Designing a minibinder against an MbtH family protein

The target was an MbtH family protein from Catenulisporales.

Target sequence: MTSPFDDPDGRFNVVVNDEEQYALWPEGLDIPAGWSPLASGDLAECTAYVEEHWVDMRPRSLKSAMAANATAQARTTEDVSA

Starting binder sequence: SDDEENEKLEEITPILEHNAETLLEQAMKAKGDNEESKELALLIVQMLFMVFMIKMKKMGIDTDKAEKVFKKIYKKVKDKLK

Here is the predicted structure of the unmutated complex.
Amino acid sequence: MTSPFDDPDGRFNVVVNDEEQYALWPEGLDIPAGWSPLASGDLAECTAYVEEHWVDMRPRSLKSAMAANATAQARTTEDVSA
Amino acid sequence: SDDEENEKLEEITPILEHNAETLLEQAMKAKGDNEESKELALLIVQMLFMVFMIKMKKMGIDTDKAEKVFKKIYKKVKDKLK
């Protein structure tokens, strides 16, 4: 199987979905439903964009679940004290 | 060091797995459960792999070890589609 990333001259769109996940999508392919373009360029340009903008790699749903769990944990500790 | 690298691998691997699972759900939701959506999901996982290789290299993870993690995740994704 030939990966699109084996083409050093390839151009990509940096795309994001509702989970705030980033991917490099070949410029010649239609962007799939659920993804939105943020930037475009060659591999090096897209790499730099992703390194700058996608710092927290946890999908949005995971971040939300962890935040809700942290709140529930705090309530549980408070309930035990009460 | 090897201990520090292995610790970072153990930290990031479940995040990568969760990201791959979320991508599968996104692809299936967009196109339904058919051969085209399965191929799209696998392609998107490969596009995500580039981003994760970048992140792992910044963390000081050896490229060969990073590739092994990707291959494991890719196989898990393929197995879920079968």

All structures and effects on binding described here were computed predictions, and none was measured.

Step 1. The predicted affinity of the binder variant p.Gln26Tyr+p.Ala30Asn+p.Phe52Leu stayed about the same. Neither it nor the starting design could be placed reliably on the target, so the comparison said little about these positions in binder helices 1 and 2. The starting design remained the running best.

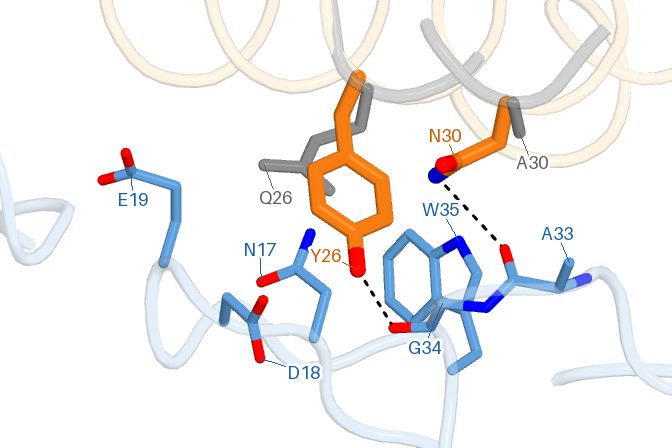
Binder p.Gln26Tyr+p.Ala30Asn with target Asn17, Glu19 and Trp35, showing old side chains in gray, new ones in orange and target residues in blue. Only one of the repeated predictions is pictured each time, with dashes for its possible hydrogen bonds; the text counts only contacts that most of the models share.

Step 2. As a result of p.Ile44Leu+p.Lys55Arg, predicted affinity was gained, and a well-defined binding pose appeared. In helix 2, Leu44 rested against target Trp25 and Trp35, while Arg55 lay along target Met57 and hydrogen-bonded to the backbone of target Trp54 and Val55. Leucine suits aromatic surfaces, and arginine can donate hydrogen bonds to several carbonyls at once, so either could have helped. Both were carried forward.

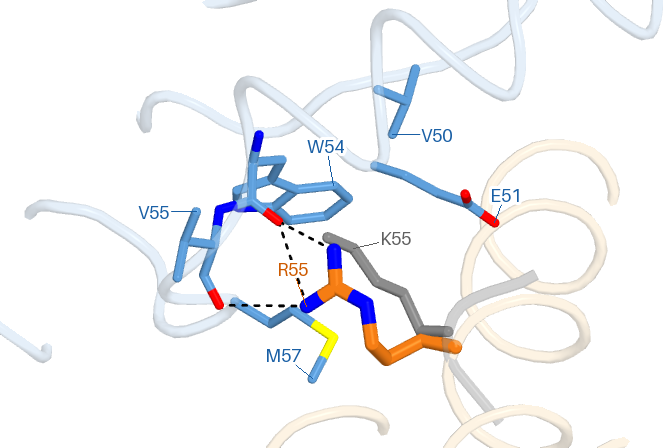
Binder p.Lys55Arg with target Trp54, Val55 and Met57.

Step 3. Following p.Thr22Val+p.Leu43Met, the modelled complex was about equally stable. In helix 1, Val22 met target Glu19, Gln21 and Pro59 just as the similarly shaped threonine had, suggesting that the hydroxyl was dispensable. Met43, in helix 2, kept leucine's contact with target Trp25 and also reached target Leu29, without evident benefit. Neither mutation was kept.

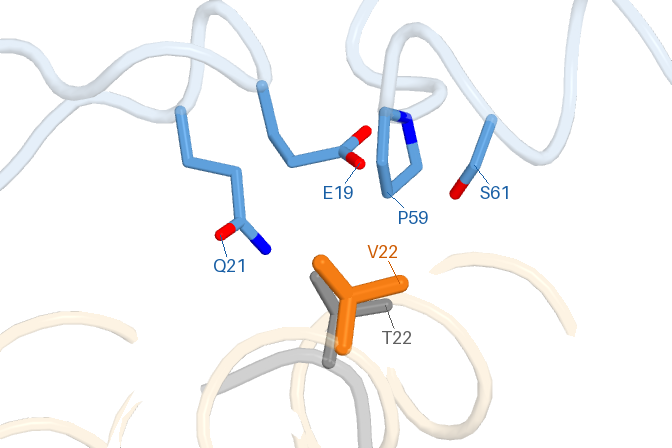
Binder p.Thr22Val with target Glu19, Gln21 and Pro59.

Step 4. The p.Thr22Trp+p.Val51Thr variant's predicted affinity decreased sharply, and its placement became uncertain. Tryptophan may have been too bulky for the space Thr22 occupied by target Glu19, Gln21 and Pro59. In helix 2, threonine introduced a hydroxyl where Val51 had made nonpolar contact with target Val50 and Trp54. Either could have caused the loss, and both were discarded.

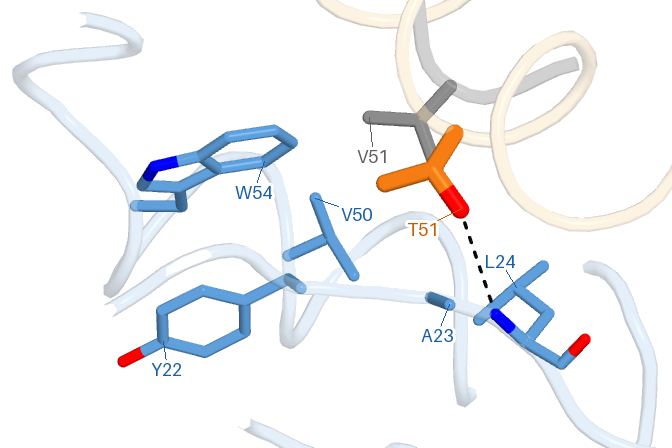
Binder p.Val51Thr with target Leu24, Val50 and Trp54.

Step 5. With p.Gln26Arg+p.Leu43Phe+p.Met50Ile+p.Arg55Gln, much predicted affinity was lost, along with any reliable pose. Gln26 had only grazed target Asn17 and Glu19, but Leu43 had leaned on target Trp25, Met50 on target Phe5, Leu24 and Leu43, and Arg55 had bonded to the target backbone. With so much of helix 2 altered together, no single cause could be assigned. The running best stood.

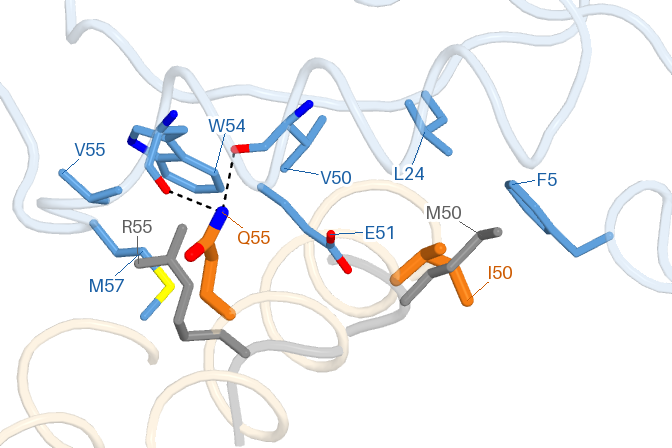
Binder p.Met50Ile+p.Arg55Gln with target Phe5, Leu24, Trp54, Val55 and Met57.

Step 6. Following p.Ile15Glu+p.Ala30Leu+p.Val51Tyr+p.Ile54Gln, the complex was predicted to be far less stable and had no dependable arrangement. Glutamate put a charge where Ile15 had lain against target Met57 and Arg58, and tyrosine may have crowded the site of Val51 by target Val50 and Trp54. Binder Ile54 had touched target Thr47 and Glu51, whereas Ala30 had only skimmed target Ala33. The set was dropped, its individual effects unresolved.

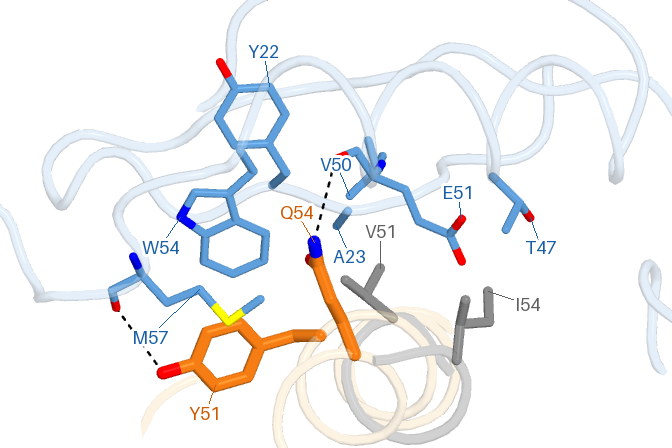
Binder p.Val51Tyr+p.Ile54Gln with target Thr47, Val50, Glu51 and Trp54.

Step 7. The p.Leu23His+p.Phe52Ala variant's computed affinity fell steeply, and the model could no longer settle on a pose. Leu23, in helix 1, had contacted target Gln21 and Trp35, and Phe52, in helix 2, had covered target Trp54 and Met57. A polar histidine and a small alanine both offered less hydrophobic surface, which plausibly explained the result. Neither was retained.

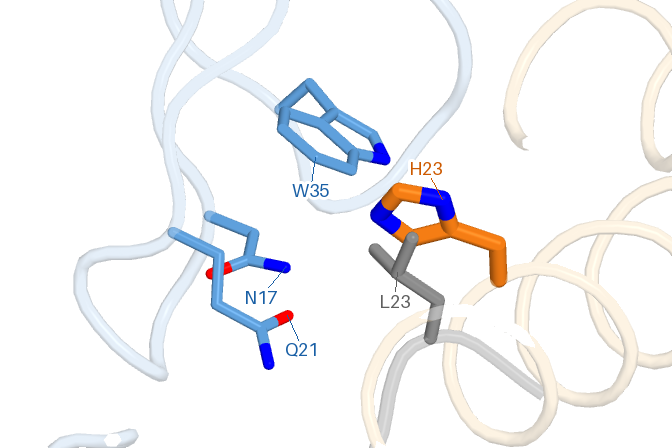
Binder p.Leu23His with target Asn17, Gln21 and Trp35.

Step 8. As a result of p.Ile15Tyr+p.Ala30Arg+p.Leu44Trp+p.Met47Leu, predicted affinity was lost and the pose became unreliable. Larger residues replaced Ile15 by target Met57 and Arg58, Ala30 near target Ala33, and Leu44 by target Trp25 and Trp35. Branched leucine replaced the flexible Met47 against target Phe5 and Trp25. Poor steric fit was a possible cause, though it could not be localized. The running best was unchanged.

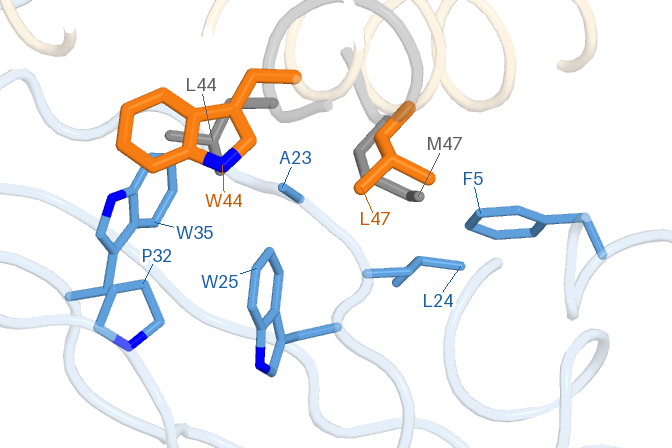
Binder p.Leu44Trp+p.Met47Leu with target Phe5, Trp25 and Trp35.

Step 9. Following p.Leu23Val+p.Val51Leu, the modelled complex was more stable. Leu51 kept valine's contacts with target Val50 and Trp54 and extended to the target strand at Tyr22, Ala23 and Leu24, probably filling this hydrophobic site more completely. Val23 drew back from target Trp35 and only brushed target Gln21. Elsewhere, binder Leu48 met target Gln21, and Arg55 lost its bond to the target Val55 backbone. This variant became the running best.

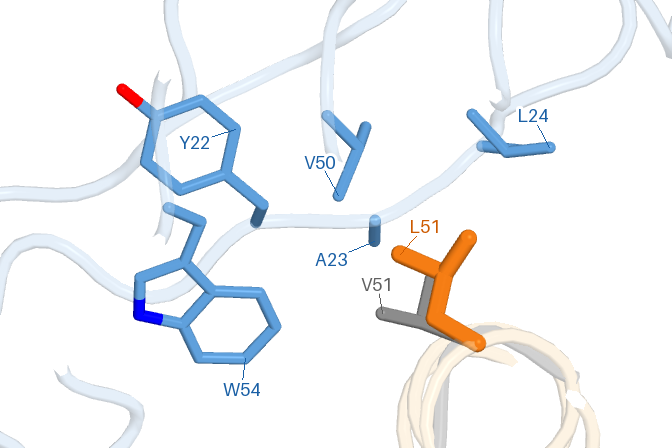
Binder p.Val51Leu with target Tyr22, Ala23, Leu24, Val50 and Trp54.

Step 10. The p.Ala27Gln+p.Ala30Leu+p.Met50Tyr variant's predicted affinity increased. In helix 1, Gln27 hydrogen-bonded to target Trp35, which alanine had not reached. Tyr50 laid its ring against target Phe5, Leu24 and Leu43, where Met50 had made no persistent contact in the running best. Leu30 only grazed target Ala33 and Gly34, whereas alanine had sat against Ala33. The hydrogen bond and the ring were both plausible contributors, and all three mutations were kept.

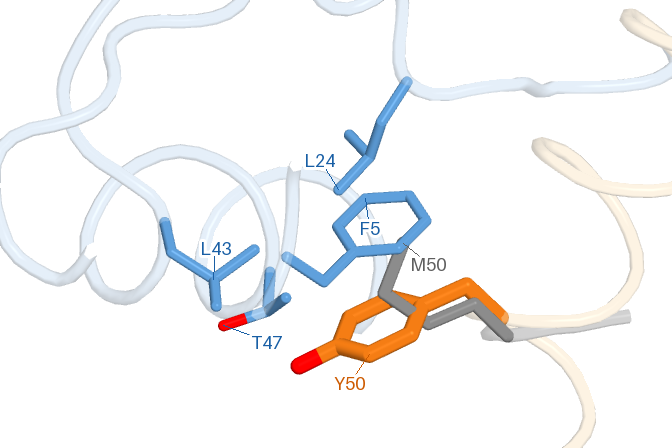
Binder p.Met50Tyr with target Phe5, Leu24 and Leu43.

Step 11. As a result of p.Val23Ile+p.Leu44Tyr+p.Leu48Met, a large amount of predicted affinity was lost. Each residue kept its predecessor's partners: Ile23 lightly touched target Gln21 and Trp35, Tyr44 met target Trp25, Pro32 and Trp35, and Met48 met target Gln21 and Trp54. Binder Met47 gained target Pro26, but Gln27 lost its hydrogen bond to target Trp35. Crowding around that tryptophan was conceivable, although the contacts hardly explained so large a drop. The variant was set aside.

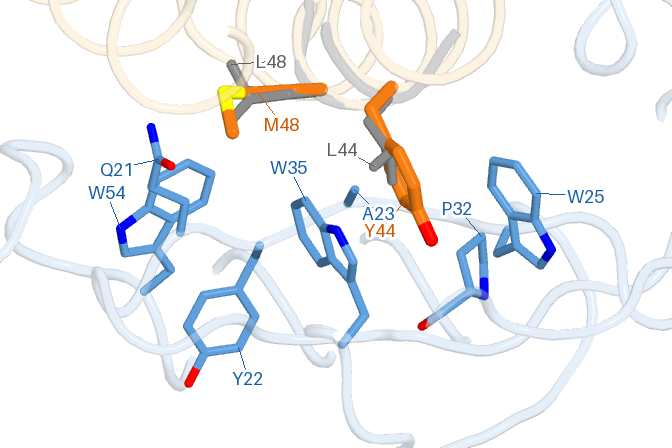
Binder p.Leu44Tyr+p.Leu48Met with target Gln21, Trp25, Pro32, Trp35 and Trp54.

Step 12. Following p.His18Ala+p.Leu40Thr+p.Leu48Ile+p.Lys82Gln, the predicted complex was more stable. Position 18, in helix 1, shifted its contact from target Leu62 to Pro59, and position 40, in helix 2, from target Trp25 to Pro32. Ile48 traded leucine's firmer contact with target Gln21 and Trp54 for light touches that also spanned target Tyr22, Ala23 and Trp35. The terminal position 82 stayed out of the interface. Binder Gln26 left target Glu19 for Asn17 and hydrogen-bonded to target Trp35, while binder Lys31 reached target Ala33. The helices may have seated better overall, and all four mutations were carried forward.

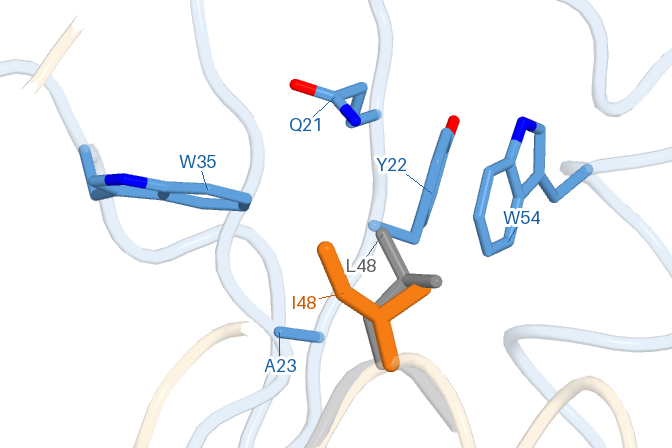
Binder p.Leu48Ile with target Gln21, Tyr22, Ala23, Trp35 and Trp54.

Step 13. The p.Gln26Glu+p.Tyr50Phe+p.Ile54Arg variant's predicted affinity was roughly maintained. Phe50 preserved tyrosine's contacts with target Phe5, Leu24 and Leu43, and Arg54 preserved isoleucine's with target Thr47. Glu26 gave up glutamine's contacts with target Asn17 and Trp35 and brought a like charge near target Glu19. Binder Leu30 also left target Ala33, and Arg55 lost a salt bridge to target Glu51. These losses were apparently minor or offset, and the running best stood.

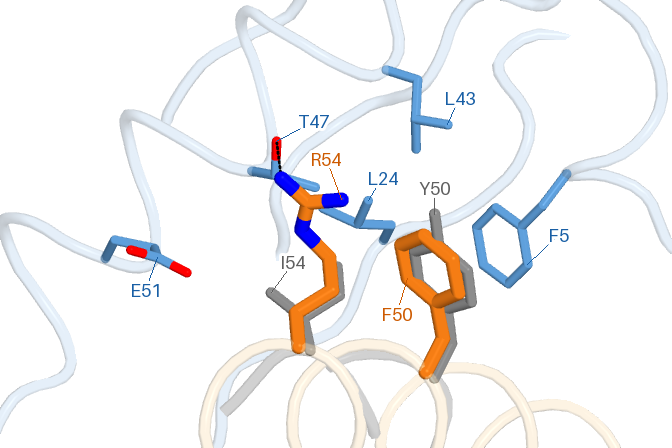
Binder p.Tyr50Phe+p.Ile54Arg with target Phe5, Leu24, Leu43 and Thr47.

Step 14. With p.Val23Ala+p.Leu51Tyr+p.Lys58Arg, predicted affinity was lost. Unlike leucine, Tyr51 missed target Tyr22 and Ala23 and reached toward target Thr47 and Glu51, while Ala23 of the binder lost valine's faint contact with target Trp35. Arg58 formed a salt bridge with target Glu51, which lysine had only grazed, but Arg55 lost its own bridge and its bond to the target Val55 backbone. Binder Asn19 gained target Trp54, and Tyr50 left target Leu43. The larger ring at position 51 may have displaced helix 2. None of the mutations was kept.

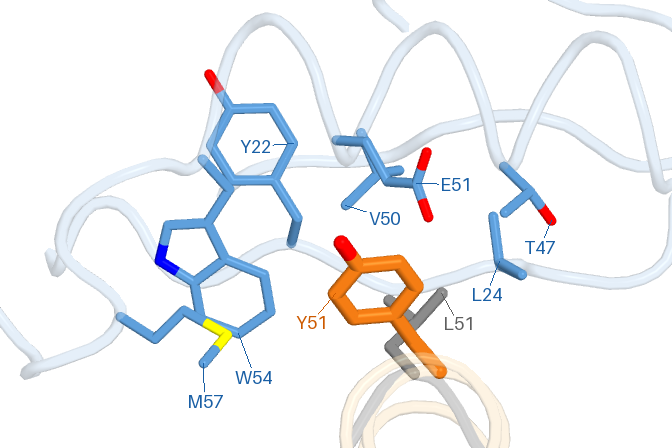
Binder p.Leu51Tyr with target Tyr22, Leu24, Thr47, Val50, Glu51 and Trp54.

Step 15. Following p.Ile54Gln+p.Arg55Gln+p.Lys58Leu, the modelled complex was less stable. Gln55 still touched target Met57 but lacked arginine's backbone hydrogen bonds and its salt bridge to target Glu51. Leu58 lay against that glutamate with no charge to complement it. Gln54 kept the contact with target Thr47, and binder Gln26 slipped from target Asn17. Removing positive charge and hydrogen-bond donors from this end of helix 2 was the likeliest cause, and the variant was dropped.

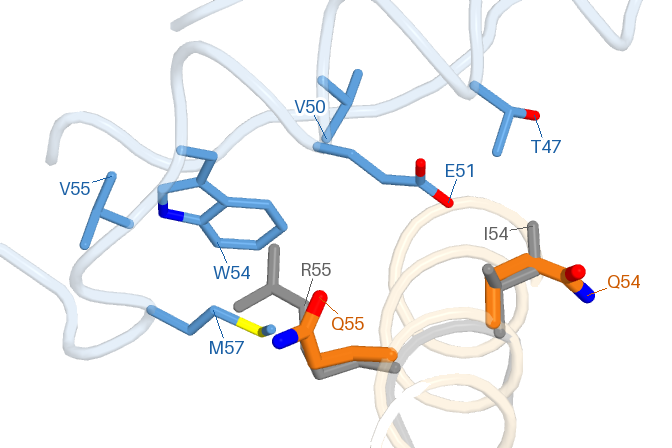
Binder p.Ile54Gln+p.Arg55Gln with target Thr47, Glu51, Trp54, Val55 and Met57.

Step 16. The p.Thr22Asp+p.Tyr50Phe variant's expected affinity decreased. Asp22 still met target Pro59 and gained a hydrogen bond to target Ser61, but it gave up threonine's packing with target Glu19 and Gln21 and placed a negative charge near Glu19. Binder Gln26 lost target Asn17. Because Phe50 again kept tyrosine's contacts, as in step 13, charge repulsion at position 22 seemed the more probable cause. The running best was retained.

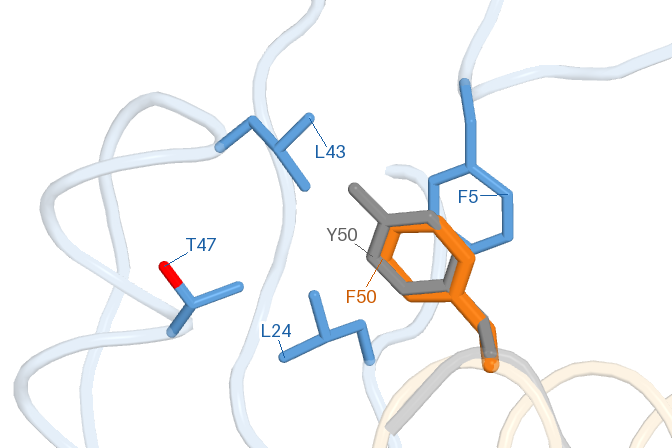
Binder p.Tyr50Phe with target Phe5, Leu24, Leu43 and Thr47.

Step 17. As a result of p.Lys31Met+p.Gln46Glu+p.Ile54Lys, predicted affinity was gained. Lys54 touched target Thr47 as isoleucine had, Met31 met target Ala33 more lightly than lysine had, and position 46 made no lasting contact before or after. Binder Asn19 gained target Trp54, while Gln26 lost its bond to target Trp35 and Met47 left target Trp25. These contacts did not explain the improvement. All three mutations joined the running best.

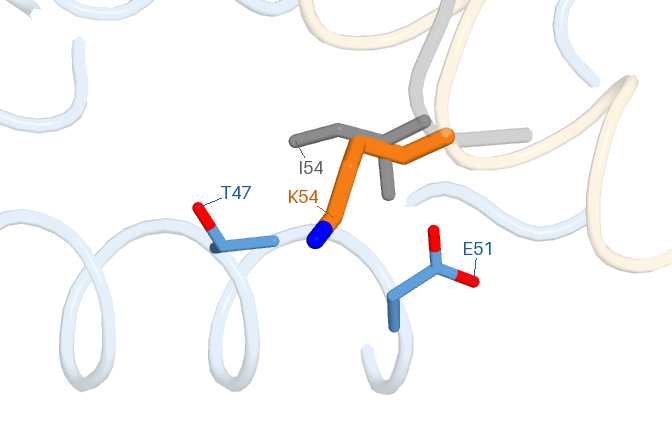
Binder p.Ile54Lys with target Thr47 and Glu51.

Step 18. Following p.Ala18Phe+p.Leu51Val, the complex was predicted to be much less stable. Val51 held on to target Val50 and Trp54 but no longer reached target Ala23 and Leu24, a reversal of step 9 that supported the value of leucine's length. Phe18 added target Leu62 to alanine's contact with Pro59, but binder Thr22 lost that proline, so the ring may also have interfered. New contacts from binder Met47 to target Pro26 and binder Ile48 to target Trp54 did not compensate. Both mutations were discarded.

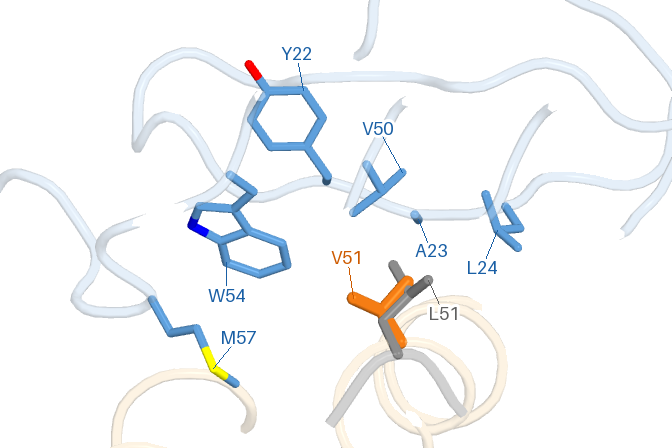
Binder p.Leu51Val with target Ala23, Leu24, Val50 and Trp54.

Step 19. The p.Leu51Asp+p.Lys54Val+p.Arg55Leu variant's predicted affinity dropped greatly. Asp51 lost target Ala23 and Leu24 and put a carboxylate against target Val50 and Trp54, where shedding its water was probably costly. Leu55 kept target Met57 but could not make arginine's backbone hydrogen bonds. Val54 added target Glu51 to the Thr47 contact, binder Met47 regained target Trp25, and Ile48 met target Gln21 and Trp35, all without rescuing the variant. The running best stood.

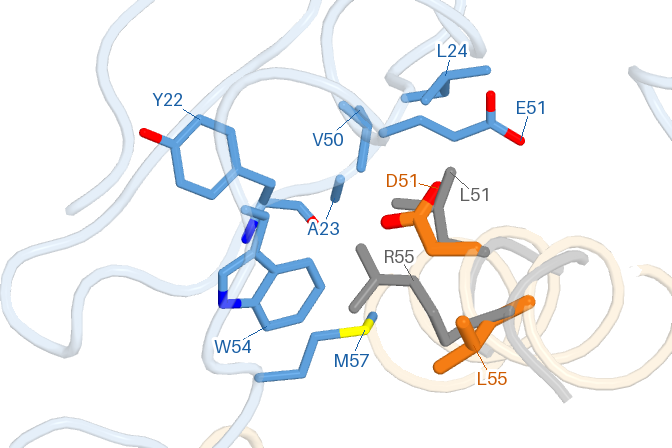
Binder p.Leu51Asp+p.Arg55Leu with target Ala23, Leu24, Val50, Trp54 and Met57.

The best design overall came from step 17 and combined the mutations of steps 2, 9, 10, 12 and 17. It was predicted to bind far better than the starting design, with a confidently modelled interface.

Final binder sequence: SDDEENEKLEEITPILEANAETVLEQQMKLMGDNEESKETALLLVEMIFYLFMKRMKKMGIDTDKAEKVFKKIYKKVKDKLQ

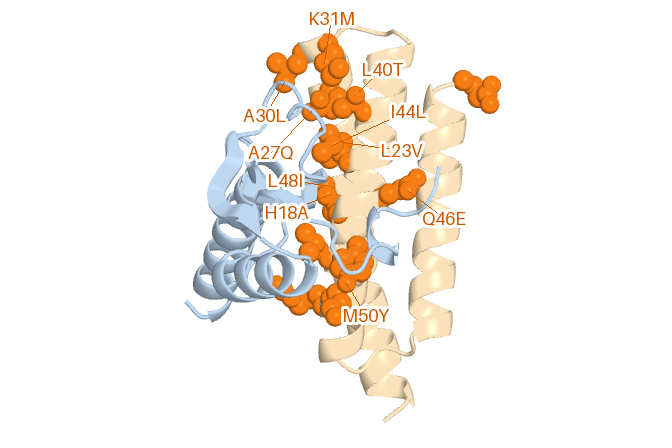
The whole final complex, with the target in pale blue, the binder in pale orange and side chains that differ from the start as orange spheres.

The predictions favored a hydrophobic face on binder helix 2 with closely matched side-chain sizes, although no mutation was tested alone. Leucine was preferred at position 51, bridging target Ala23, Leu24, Val50 and Trp54, and at position 44, against target Trp25, Pro32 and Trp35. An aromatic ring suited position 50 by target Phe5 and Leu43. Binder Met47 against target Pro4, Phe5 and Leu24, Ile48 against target Ala23, and Phe52 against target Trp54 and Met57 extended that face.

Around this core, the models favored arginine at binder position 55 for the target Trp54 and Val55 backbone, and a positive residue near target Glu51, supplied in the final design by Lys58. In helix 1, they favored small, uncharged residues at positions 18 and 22 beside target Pro59, and hydrophobic Ile15 against target Met57 and Arg58. Binder amides provided hydrogen bonds: Asn19 to target Gln21 and the Met57 backbone, Gln26 to target Asn17, and Gln27 to target Trp35 and the Ala33 backbone.

The predictions argued against large aromatics at binder positions 18, 22, 44 and 51, shorter or polar residues at 51, alanine at 52, an acid at 22 beside target Glu19, and the loss of Arg55.